Student: What surface does this minibinder cover on its target, the plasmid segregation actin-type ATPase ParM from Lachnospiraceae?

The target sequence is: MDTNSQIVGVDHGNMQIKTAHTCFTTGIAPVIDIPIVYDNILDFNNKFYRIGGDRNNVQEDKVCNENFYLLTLAAIARELSVRGAEALRKNHIVLAVGLPIGRYGAEKKAFRNYLLKNRMVRFRYEKKEFVIFIEDVLVYPQCYGAIVDRLPEMSGQEIVVDIGSWTIDIMKVIDRVPDQATIATDPNGIITCMRRIQEVCVAQTNEKIDEYMIREFITKGDVRLDQEFIDIMVKELTGYTKGIFRKLAERGINIRTTPITFVGGGAVLMKRYAGIDQKNVSYVEDVKANAIGYETLASLYLSAQRKKEA

The starting binder is: MKNKEFLKEIPKKKGDADYYLGAINYLVEEYFSIDNSEEGKKEAKEYRKNIKQIWKVYLEYRKKEKEEKEKKR

In silico complex, binder last:
């Protein structure tokens, strides 16, 4: 189609929405009054929404309401703004998005149709007007996107562990080919650990740590809290990371000799709190890795399509 | 394009490494869409075999391209 179309990758995480250059909390709430401050305000169909506030509840089915559609519009706006493209009169884009590996085949068509329900979309984000034409929505398997650029170096047998907000996905890669039969999903993603920290904190101190503070501690290794809260977080995070290695071992994976690559939001958590310094373990620390990978996959696809048409 | 037809075209077409990487990823998308039926399991096994073959071709082209860059230096 249009050779000048921009590809916008969007990773619709249950804690954070990511694009190639931006990341924000998966939160959306309607705003009743006309805003005075337009930071993180989406204006779509004469309604205002605050983006990136308190995280919304986890949704198994992203197409059950308008939330992920509106979050996608905000993600597009934020990414185009970073690229300096918001000044264009009309942006032709191809959305490159992902679904969990276990649901990819079954949900791909519905998710594509959901994101394509309006081909021409007009909205405002932070007072800037966007007029976009969505040429197509390309849907890719999560986890695979995060490692696509590393696949050429994945000879032999390797384990990829995508530690996400809601789930942990485990995938064996044999000679650069994912083995579909070995894919496993565990429902105890990072949110489970964060809830455990909050529960322990209330039980021991009568104080609640906001999820934001826990996330900051995970990613930065420090947060402005007294040592008693830090000690709780370190203990629970250490236990969580050890539990992940135990799950791998229970699946017959030799965690000391098998190459293991951690991806997703939990890769930094594993690197920081597992206490493991093994040459067979590596980390894709960039939380945007899936979004970037979707853009790479879409770019290769579109390049091939243009060559066929020429 | 069906897997069989696509595979017949691969050895006939001059490409660069990115072309073969694109072919691999296209087949991977189809591979992840295959169901768990007995027919699906057989199909998945064939996809794995074919993707492995294209990886060999890709690596050959990538090696050639790397060597050509080093000669330009």
């Amino acid at each position: 189609m249009d050779t000048n179309s921009q590809i916008v990758g969007v990773d619709h995480g249950n804690m954070q929405i990511k694009t190639a250059h931006t990341c924000f909390t998966t939160g959306i709430a309607p705003v009743i009054d006309i805003p005075i401050v337009y930071d993180n305000i989406l204006d779509f169909n004469n309604k205002f929404y605050r983006i990136g506030g308190d995280r919304n509840n986890v949704q198994e089915d992203k197409v059950c309401n308008e939330n992920f559609y509106l979050l996608t519009l905000a993600a597009i706006a934020r990414e185009l703004s970073v690229r300096g493209a918001e000044a264009l009169r009309k942006n032709h884009i191809v959305l490159a998005v992902g679904l969990p590996i276990g649901r990819y085949g079954a949900e791909k068509k519905a998710f594509r149709n959901y994101l394509l329900k309006n081909r021409m979309v007009r909205f405002r984000y932070e007072k800037k007007e966007f007029v976009i034409f969505i040429e197509d929505v390309l849907v890719y398997p999560q986890c695979y996107g995060a490692i696509v650029d590393r696949l050429p170096e994945m000879s032999g047998q390797e384990i990829v562990v995508d530690i996400g907000s809601w789930t942990i996905d485990i995938m064996k890669v044999i000679d650069r080919v994912p083995d579909q039969a070995t894919i496993a999903t565990d429902p105890n993603g990072i949110i489970t650990c964060m809830r455990r920290i909050q529960e322990v904190c209330v039980a021991q101190t009568n104080e609640k740590i906001d999820e934001y503070m826990i996330r900051e501690f995970i990613t930065k290794g420090d947060v402005r809290l007294d040592q008693e809260f830090i000690d709780i977080m370190v203990k629970e995070l250490t236990g969580y990371t050890k539990g992940i290695f135990r799950k791998l071992a229970e699946r017959g994976i030799n965690i000391r000799t098998t190459p293991i690559t951690f991806v997703g939001g939990g890769a930094v958590l594993m690197k920081r709190y597992a206490g493991i310094d093994q040459k067979n373990v590596s980390y894709v620390e960039d939380v945007k890795a899936n979004a970037i990978g979707y853009e790479t996959l879409a770019s290769l696809y579109l390049s091939a399509q243009r060559k066929k048409e020429a | 394009m069906k897997n069989k037809e696509f595979l017949k075209e691969i050895p006939k077409k001059k490409g660069d490494a990115d072309y073969y990487l694109g072919a691999i990823n296209y087949l991977v998308e189809e591979y992840f869409s295959i169901d768990n039926s007995e027919e699906g399991k057989k199909e998945a096994k064939e996809y794995r075999k074919n993707i492995k073959q294209i990886w060999k071709v890709y690596l050959e082209y990538r090696k050639k391209e790397k060597e050509e860059k080093e000669k330009k230096r």

Tutor: It covers a largely nonpolar patch around the target's Tyr140, Tyr144, Leu297 and Leu300, and a loop from Asp175 to Asp179. The binder's second helix lies across the patch, while its third follows the loop. The structures are computed, and each outcome comes from comparing predicted interfaces, with nothing measured. The binder has 73 residues, so any number above 100 belongs to the target.

Student: What happens with proline in place of Leu21 and valine in place of Ile24?

Tutor: That design comes out behind in the prediction, so the starting binder remains the baseline, our best so far. Pro21 still rests against Leu300 and Val24 grazes Tyr144, but Asp18 loses Leu300. Proline lacks a backbone hydrogen-bond donor and may distort the second helix, though its effect is not isolated.

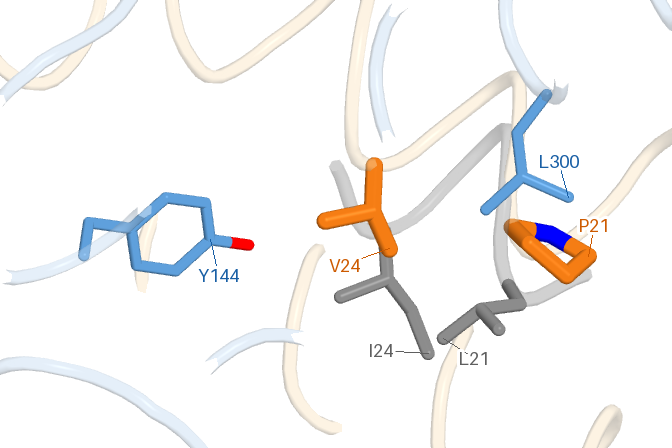
Proline in place of Leu21 and valine in place of Ile24 near Tyr144 and Leu300, with old side chains gray, new ones orange and target residues blue. Each close-up shows one of several predicted models, with close polar atoms joined by dashes; the description keeps to bonds found in a majority of the models.

Student: And phenylalanine in place of Lys52?

Tutor: It comes out level and is not kept. This third-helix position trades a salt bridge with Asp175 for packing against the same residue, suggesting that the charge pair is dispensable.

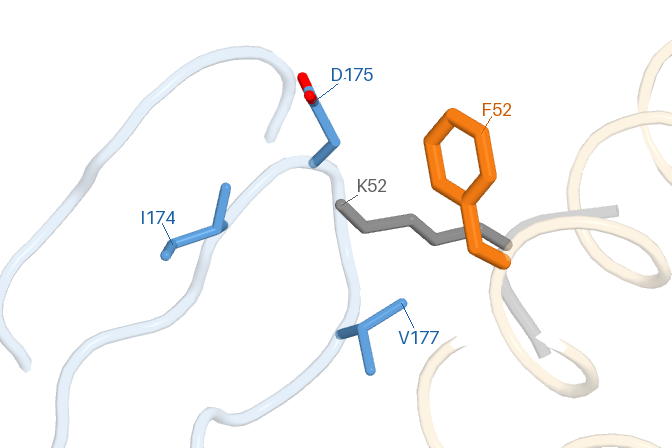
Phenylalanine in place of Lys52, with the target's Ile174, Asp175 and Val177.

Student: What about phenylalanine in place of Lys13, histidine in place of Asn25 and arginine in place of Lys52?

Tutor: Together they come out ahead in the prediction and form the new baseline. In the second helix, His25 keeps asparagine's hydrogen bond to Tyr144 and its packing on Tyr144 and Leu297, while also reaching Val148. Arg52 exchanges the salt bridge for a hydrogen bond to Ile174's backbone and contact with Val177. Phe13, in the first helix, finds no lasting partner here. Histidine's ring may fill the patch better, but the credit belongs to the group.

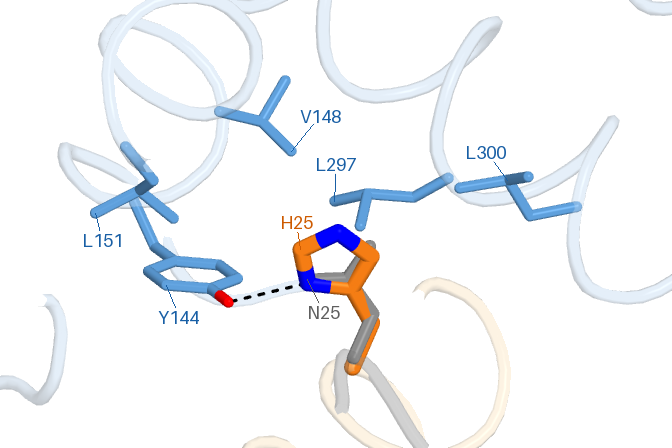
Histidine in place of Asn25, with the target's Tyr144, Val148 and Leu297.

Student: Valine in place of Glu29, with leucine in place of Ile54?

Tutor: The prediction puts this pair ahead, and both carry forward. Val29 keeps glutamate's contact with Tyr140 and adds Tyr104, plausibly because a nonpolar side chain suits those rings. Nearby, Tyr26 gains Tyr301 and Val28 gains Pro178, although Arg52 loses its hydrogen bond. Leu54 has no consistent target contact but could contribute indirectly.

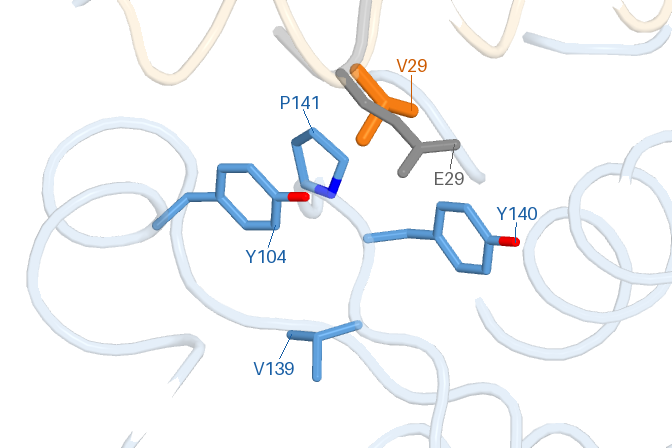
Valine in place of Glu29, with the target's Tyr104 and Tyr140.

Student: How does isoleucine in place of Tyr19 fare?

Tutor: It comes out about even, so tyrosine stays. Early in the second helix, Ile19 keeps the contact with Ala304 and adds Lys307, without an evident predicted benefit.

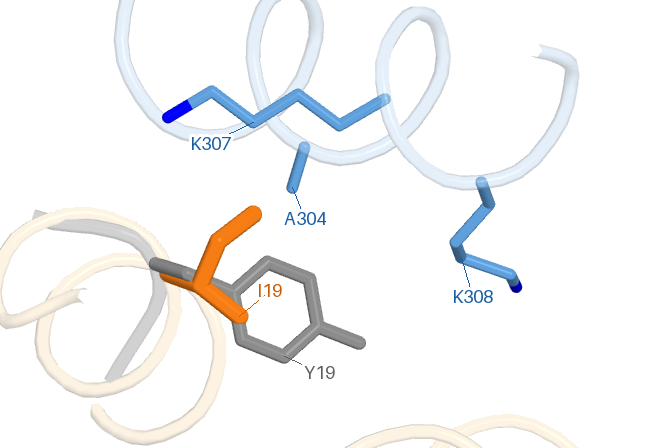
Isoleucine in place of Tyr19, with the target's Ala304, Lys307 and Lys308.

Student: And valine in place of Tyr19, with serine in place of Ala44?

Tutor: Level again, and neither is kept. Position 19 shifts its packing from Ala304 to Lys307. In the third helix, Ser44 only brushes Gln180, as alanine does.

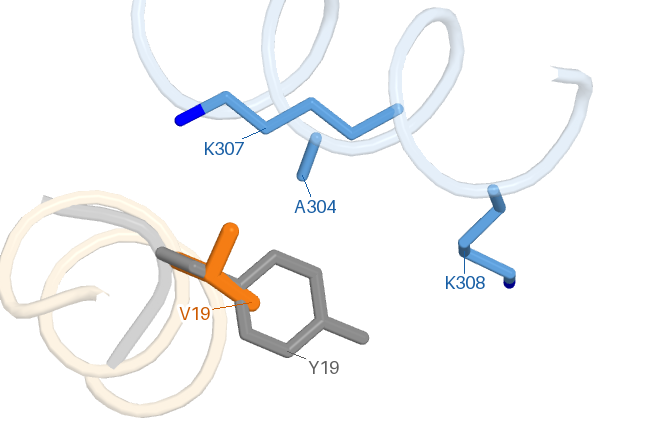
Valine in place of Tyr19, with the target's Ala304, Lys307 and Lys308.

Student: What does glutamine in place of Arg73 do?

Tutor: The prediction is essentially unchanged, and the baseline stands. Neither side chain holds a target contact from the binder's tail.

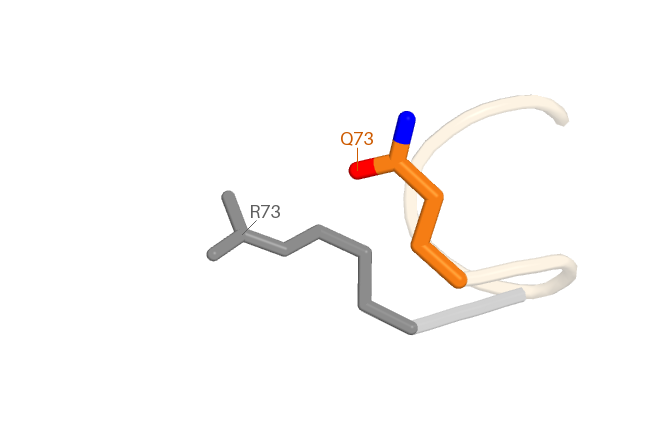
Glutamine in place of Arg73, with no target residue near enough to draw.

Student: What about isoleucine in place of Phe13 and threonine in place of Val29?

Tutor: They come out level and are set aside. In the current baseline Phe13 lies against Lys307 and Lys308, whereas Ile13 reaches only Lys308. Thr29 keeps Tyr140 but loses Tyr104. Gains elsewhere, including a salt bridge from Arg48 to Asp179, may compensate.

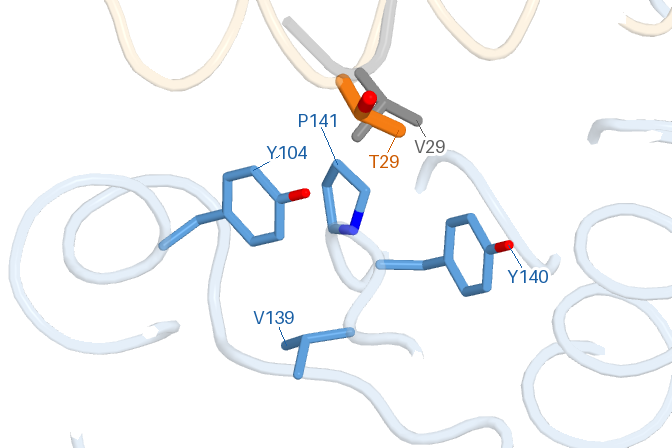
Threonine in place of Val29, with the target's Tyr104 and Tyr140.

Student: Arginine in place of His25, isoleucine in place of Val28 and tryptophan in place of Tyr31?

Tutor: This design comes out far behind in the prediction and is dropped. Arg25 gives up histidine's packing on Tyr144 and Leu297, lying against Val148 and Leu300 and making hydrogen bonds that involve backbone atoms. Ile28 keeps valine's partners. Trp31 still touches Pro178 and Gln180 but loses tyrosine's hydrogen bonds to their backbone. Asp16 also loses a salt bridge with Lys307. The bulkier residues may unseat the second helix, though no single edit can be blamed.

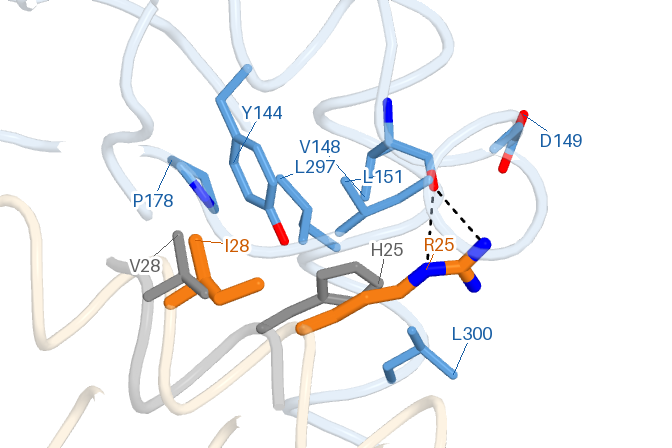
Arginine in place of His25 and isoleucine in place of Val28, with the target's Tyr144, Val148, Pro178 and Leu300.

Student: How about leucine in place of both Phe13 and Ile51?

Tutor: The pair comes out behind, so neither stays. Leu13 loses the ring's contacts with Lys307 and Lys308. Leu51, in the third helix, meets Val177 as isoleucine does, while Val28 loses Pro178. Either the lost packing or the altered shape at 51 could be responsible.

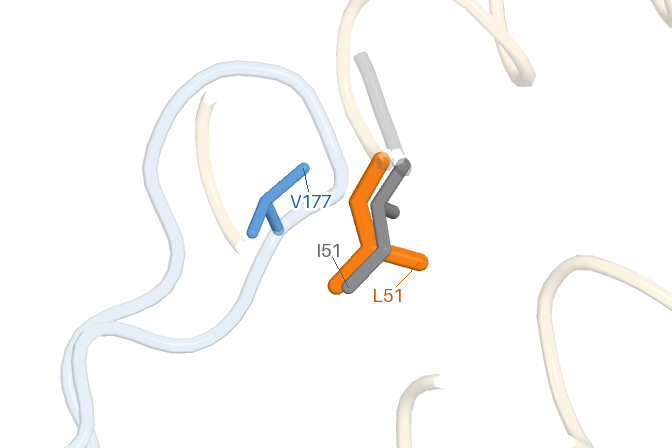
Leucine in place of Ile51, with the target's Val177.

Student: And tyrosine in place of Asp16, tryptophan in place of His25 and tyrosine in place of Val29?

Tutor: In the prediction they come out far behind, and the baseline holds. Tyr16, in a loop, forfeits the salt bridge to Lys307. Trp25 touches more of the nonpolar patch but loses the hydrogen bond to Tyr144, and Tyr29 leaves Tyr104 while reaching Leu138, Val139 and Tyr301. Meanwhile Tyr31 loses its bond to Gln180, and Phe32 loses Met171. The large rings may gain contacts at their neighbors' expense.

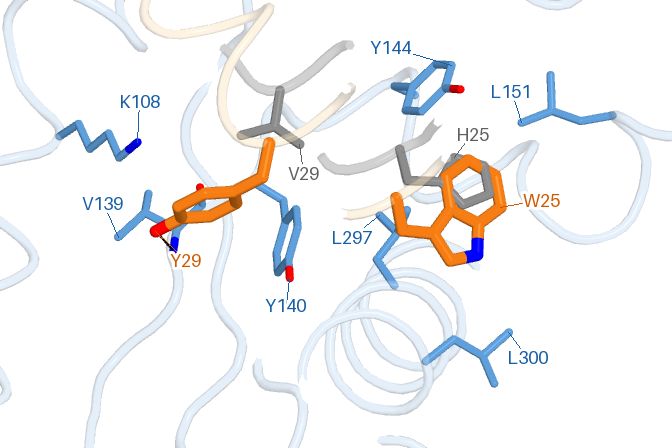
Tryptophan in place of His25 and tyrosine in place of Val29, with the target's Val139, Tyr140, Tyr144 and Leu297.

Student: What happens with glutamate in place of Asp18?

Tutor: It comes out ahead in the prediction and joins the baseline. Near the start of the second helix, Asp18 only skims Leu300, whereas Glu18 forms a hydrogen bond with Ser303 and a salt bridge with Lys307. The charge is the same, so the extra carbon probably supplies the reach. This edit stands alone and can take the credit.

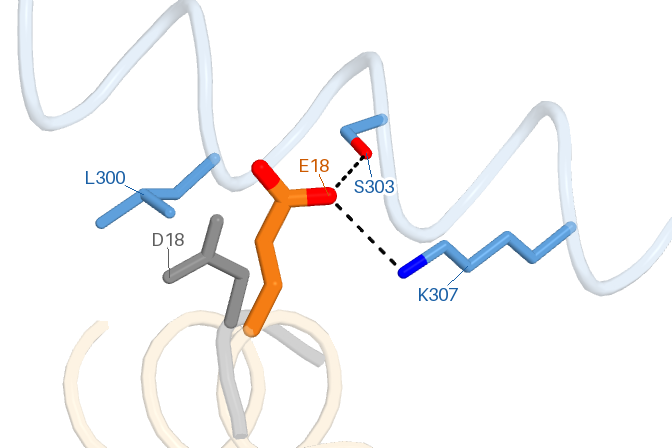
Glutamate in place of Asp18, with the target's Leu300, Ser303 and Lys307.

Student: On this baseline, what about glutamine in place of Arg73?

Tutor: It again comes out even and is left out. The tail has no settled contact with the target in either form.

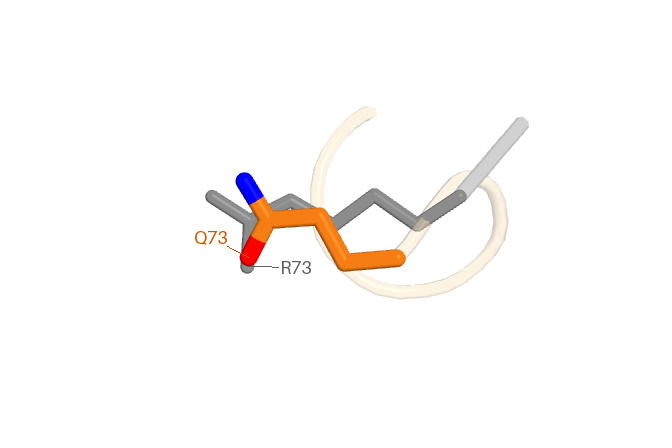
Glutamine in place of Arg73, with no target residue within drawing distance.

Student: Isoleucine in place of Tyr19, with glutamate in place of Arg48?

Tutor: That combination comes out behind and is not kept. Tyr19 now touches Ala304, Lys307 and Lys308, and isoleucine loses Lys308. In the third helix, Glu48 gives up arginine's packing on Val177 and puts a negative charge near Asp179. Repulsion seems the likelier cause, since Ile19 alone is neutral, though on an earlier baseline.

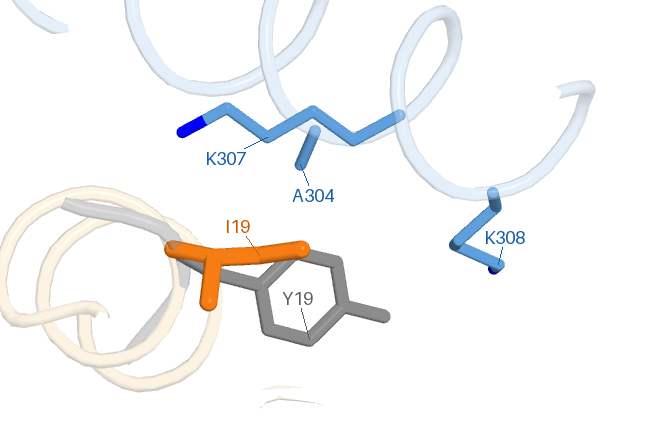
Isoleucine in place of Tyr19, beside the target's Ala304, Lys307 and Lys308.

Student: What about glutamate in place of Tyr31 and leucine in place of Phe32?

Tutor: They come out level in the prediction, so the baseline stays. Glu31 keeps the hydrogen bond to Gln180's backbone, loses Pro178 and sits near the like charge of Asp179. Leu32 retains Ile101, Pro141, Tyr144, Met171 and Pro178, losing Tyr104 and Ile183 but adding Gln180. Leucine seems to fill much of the same pocket, but the contacts do not explain why the added charge is tolerated.

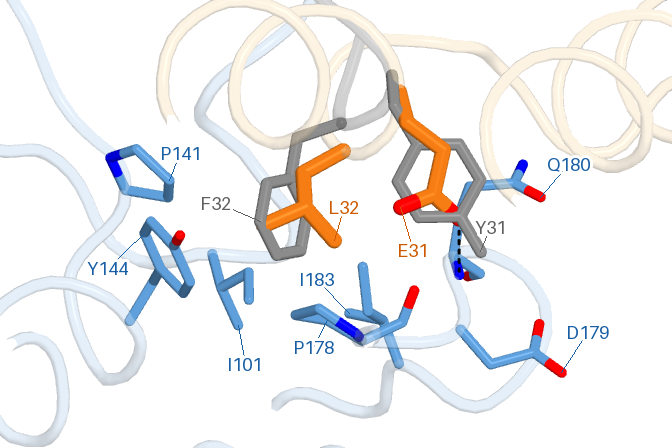
Leucine in place of Phe32 and glutamate in place of Tyr31, with the target's Ile101, Pro141, Pro178, Asp179 and Gln180.

Student: And isoleucine in place of Glu30, with aspartate in place of Tyr31?

Tutor: The prediction places this design behind, and both edits are dropped. Position 30 has no regular target partner either way. Asp31 loses tyrosine's hydrogen bonds and scarcely reaches Pro178 and Gln180. It may be too short for the bond that glutamate keeps, although Ile30 could also matter.

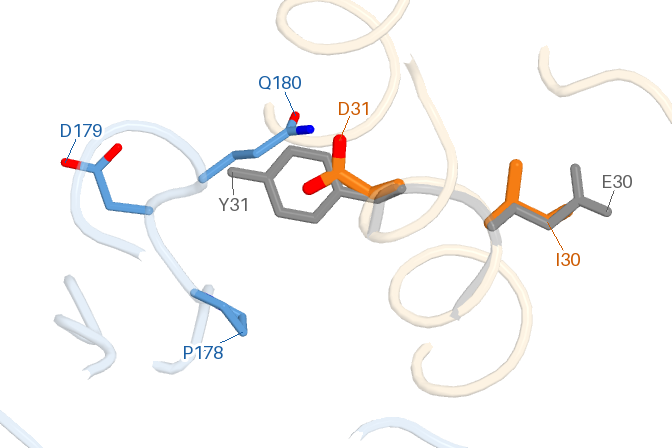
Aspartate in place of Tyr31 and isoleucine in place of Glu30, with the target's Pro178, Asp179 and Gln180.

Student: Which design is best overall?

Tutor: The one carrying Phe13, Glu18, His25, Val29, Arg52 and Leu54. It comes out far ahead of the start in the prediction, with a confidently modelled interface.

Its sequence is: MKNKEFLKEIPKFKGDAEYYLGAIHYLVVEYFSIDNSEEGKKEAKEYRKNIRQLWKVYLEYRKKEKEEKEKKR

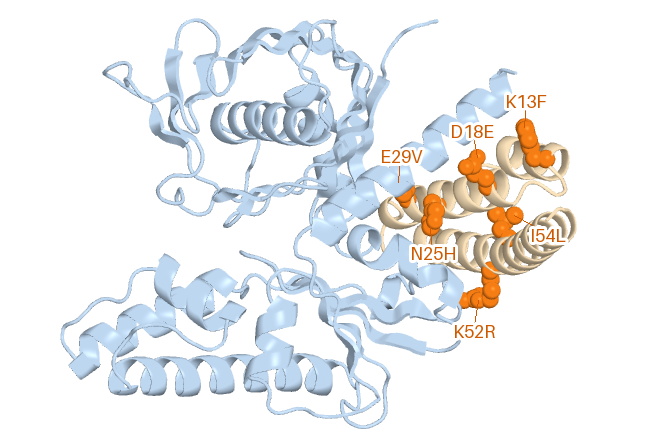
The whole final complex, with the target pale blue, the binder pale orange and side chains that differ from the start as orange spheres.

Student: So what does this target want from a binder?

Tutor: The predictions favor a second helix with moderately sized side chains against the patch: histidine at 25, bonding to Tyr144, and compact residues at 28 and 29. They favor a hydrophobic residue at 32, and one at 31 that can hydrogen-bond to Gln180's backbone. Around Lys307, they favor glutamate at 18, accompanied by Asp16 and packing from position 13, while position 19 is more permissive.

In the modelled third helix, Ile51 covers Val177, Trp55 lies against Leu151, Pro152 and Arg176, and Arg62 pairs with Glu153, though no edit tests Trp55 or Arg62.

The designs that fall behind suggest avoiding proline within the second helix, bulky replacements around 25, aspartate at 31 and a negative charge at 48. Each of those cautions is inferred from edits made in combination.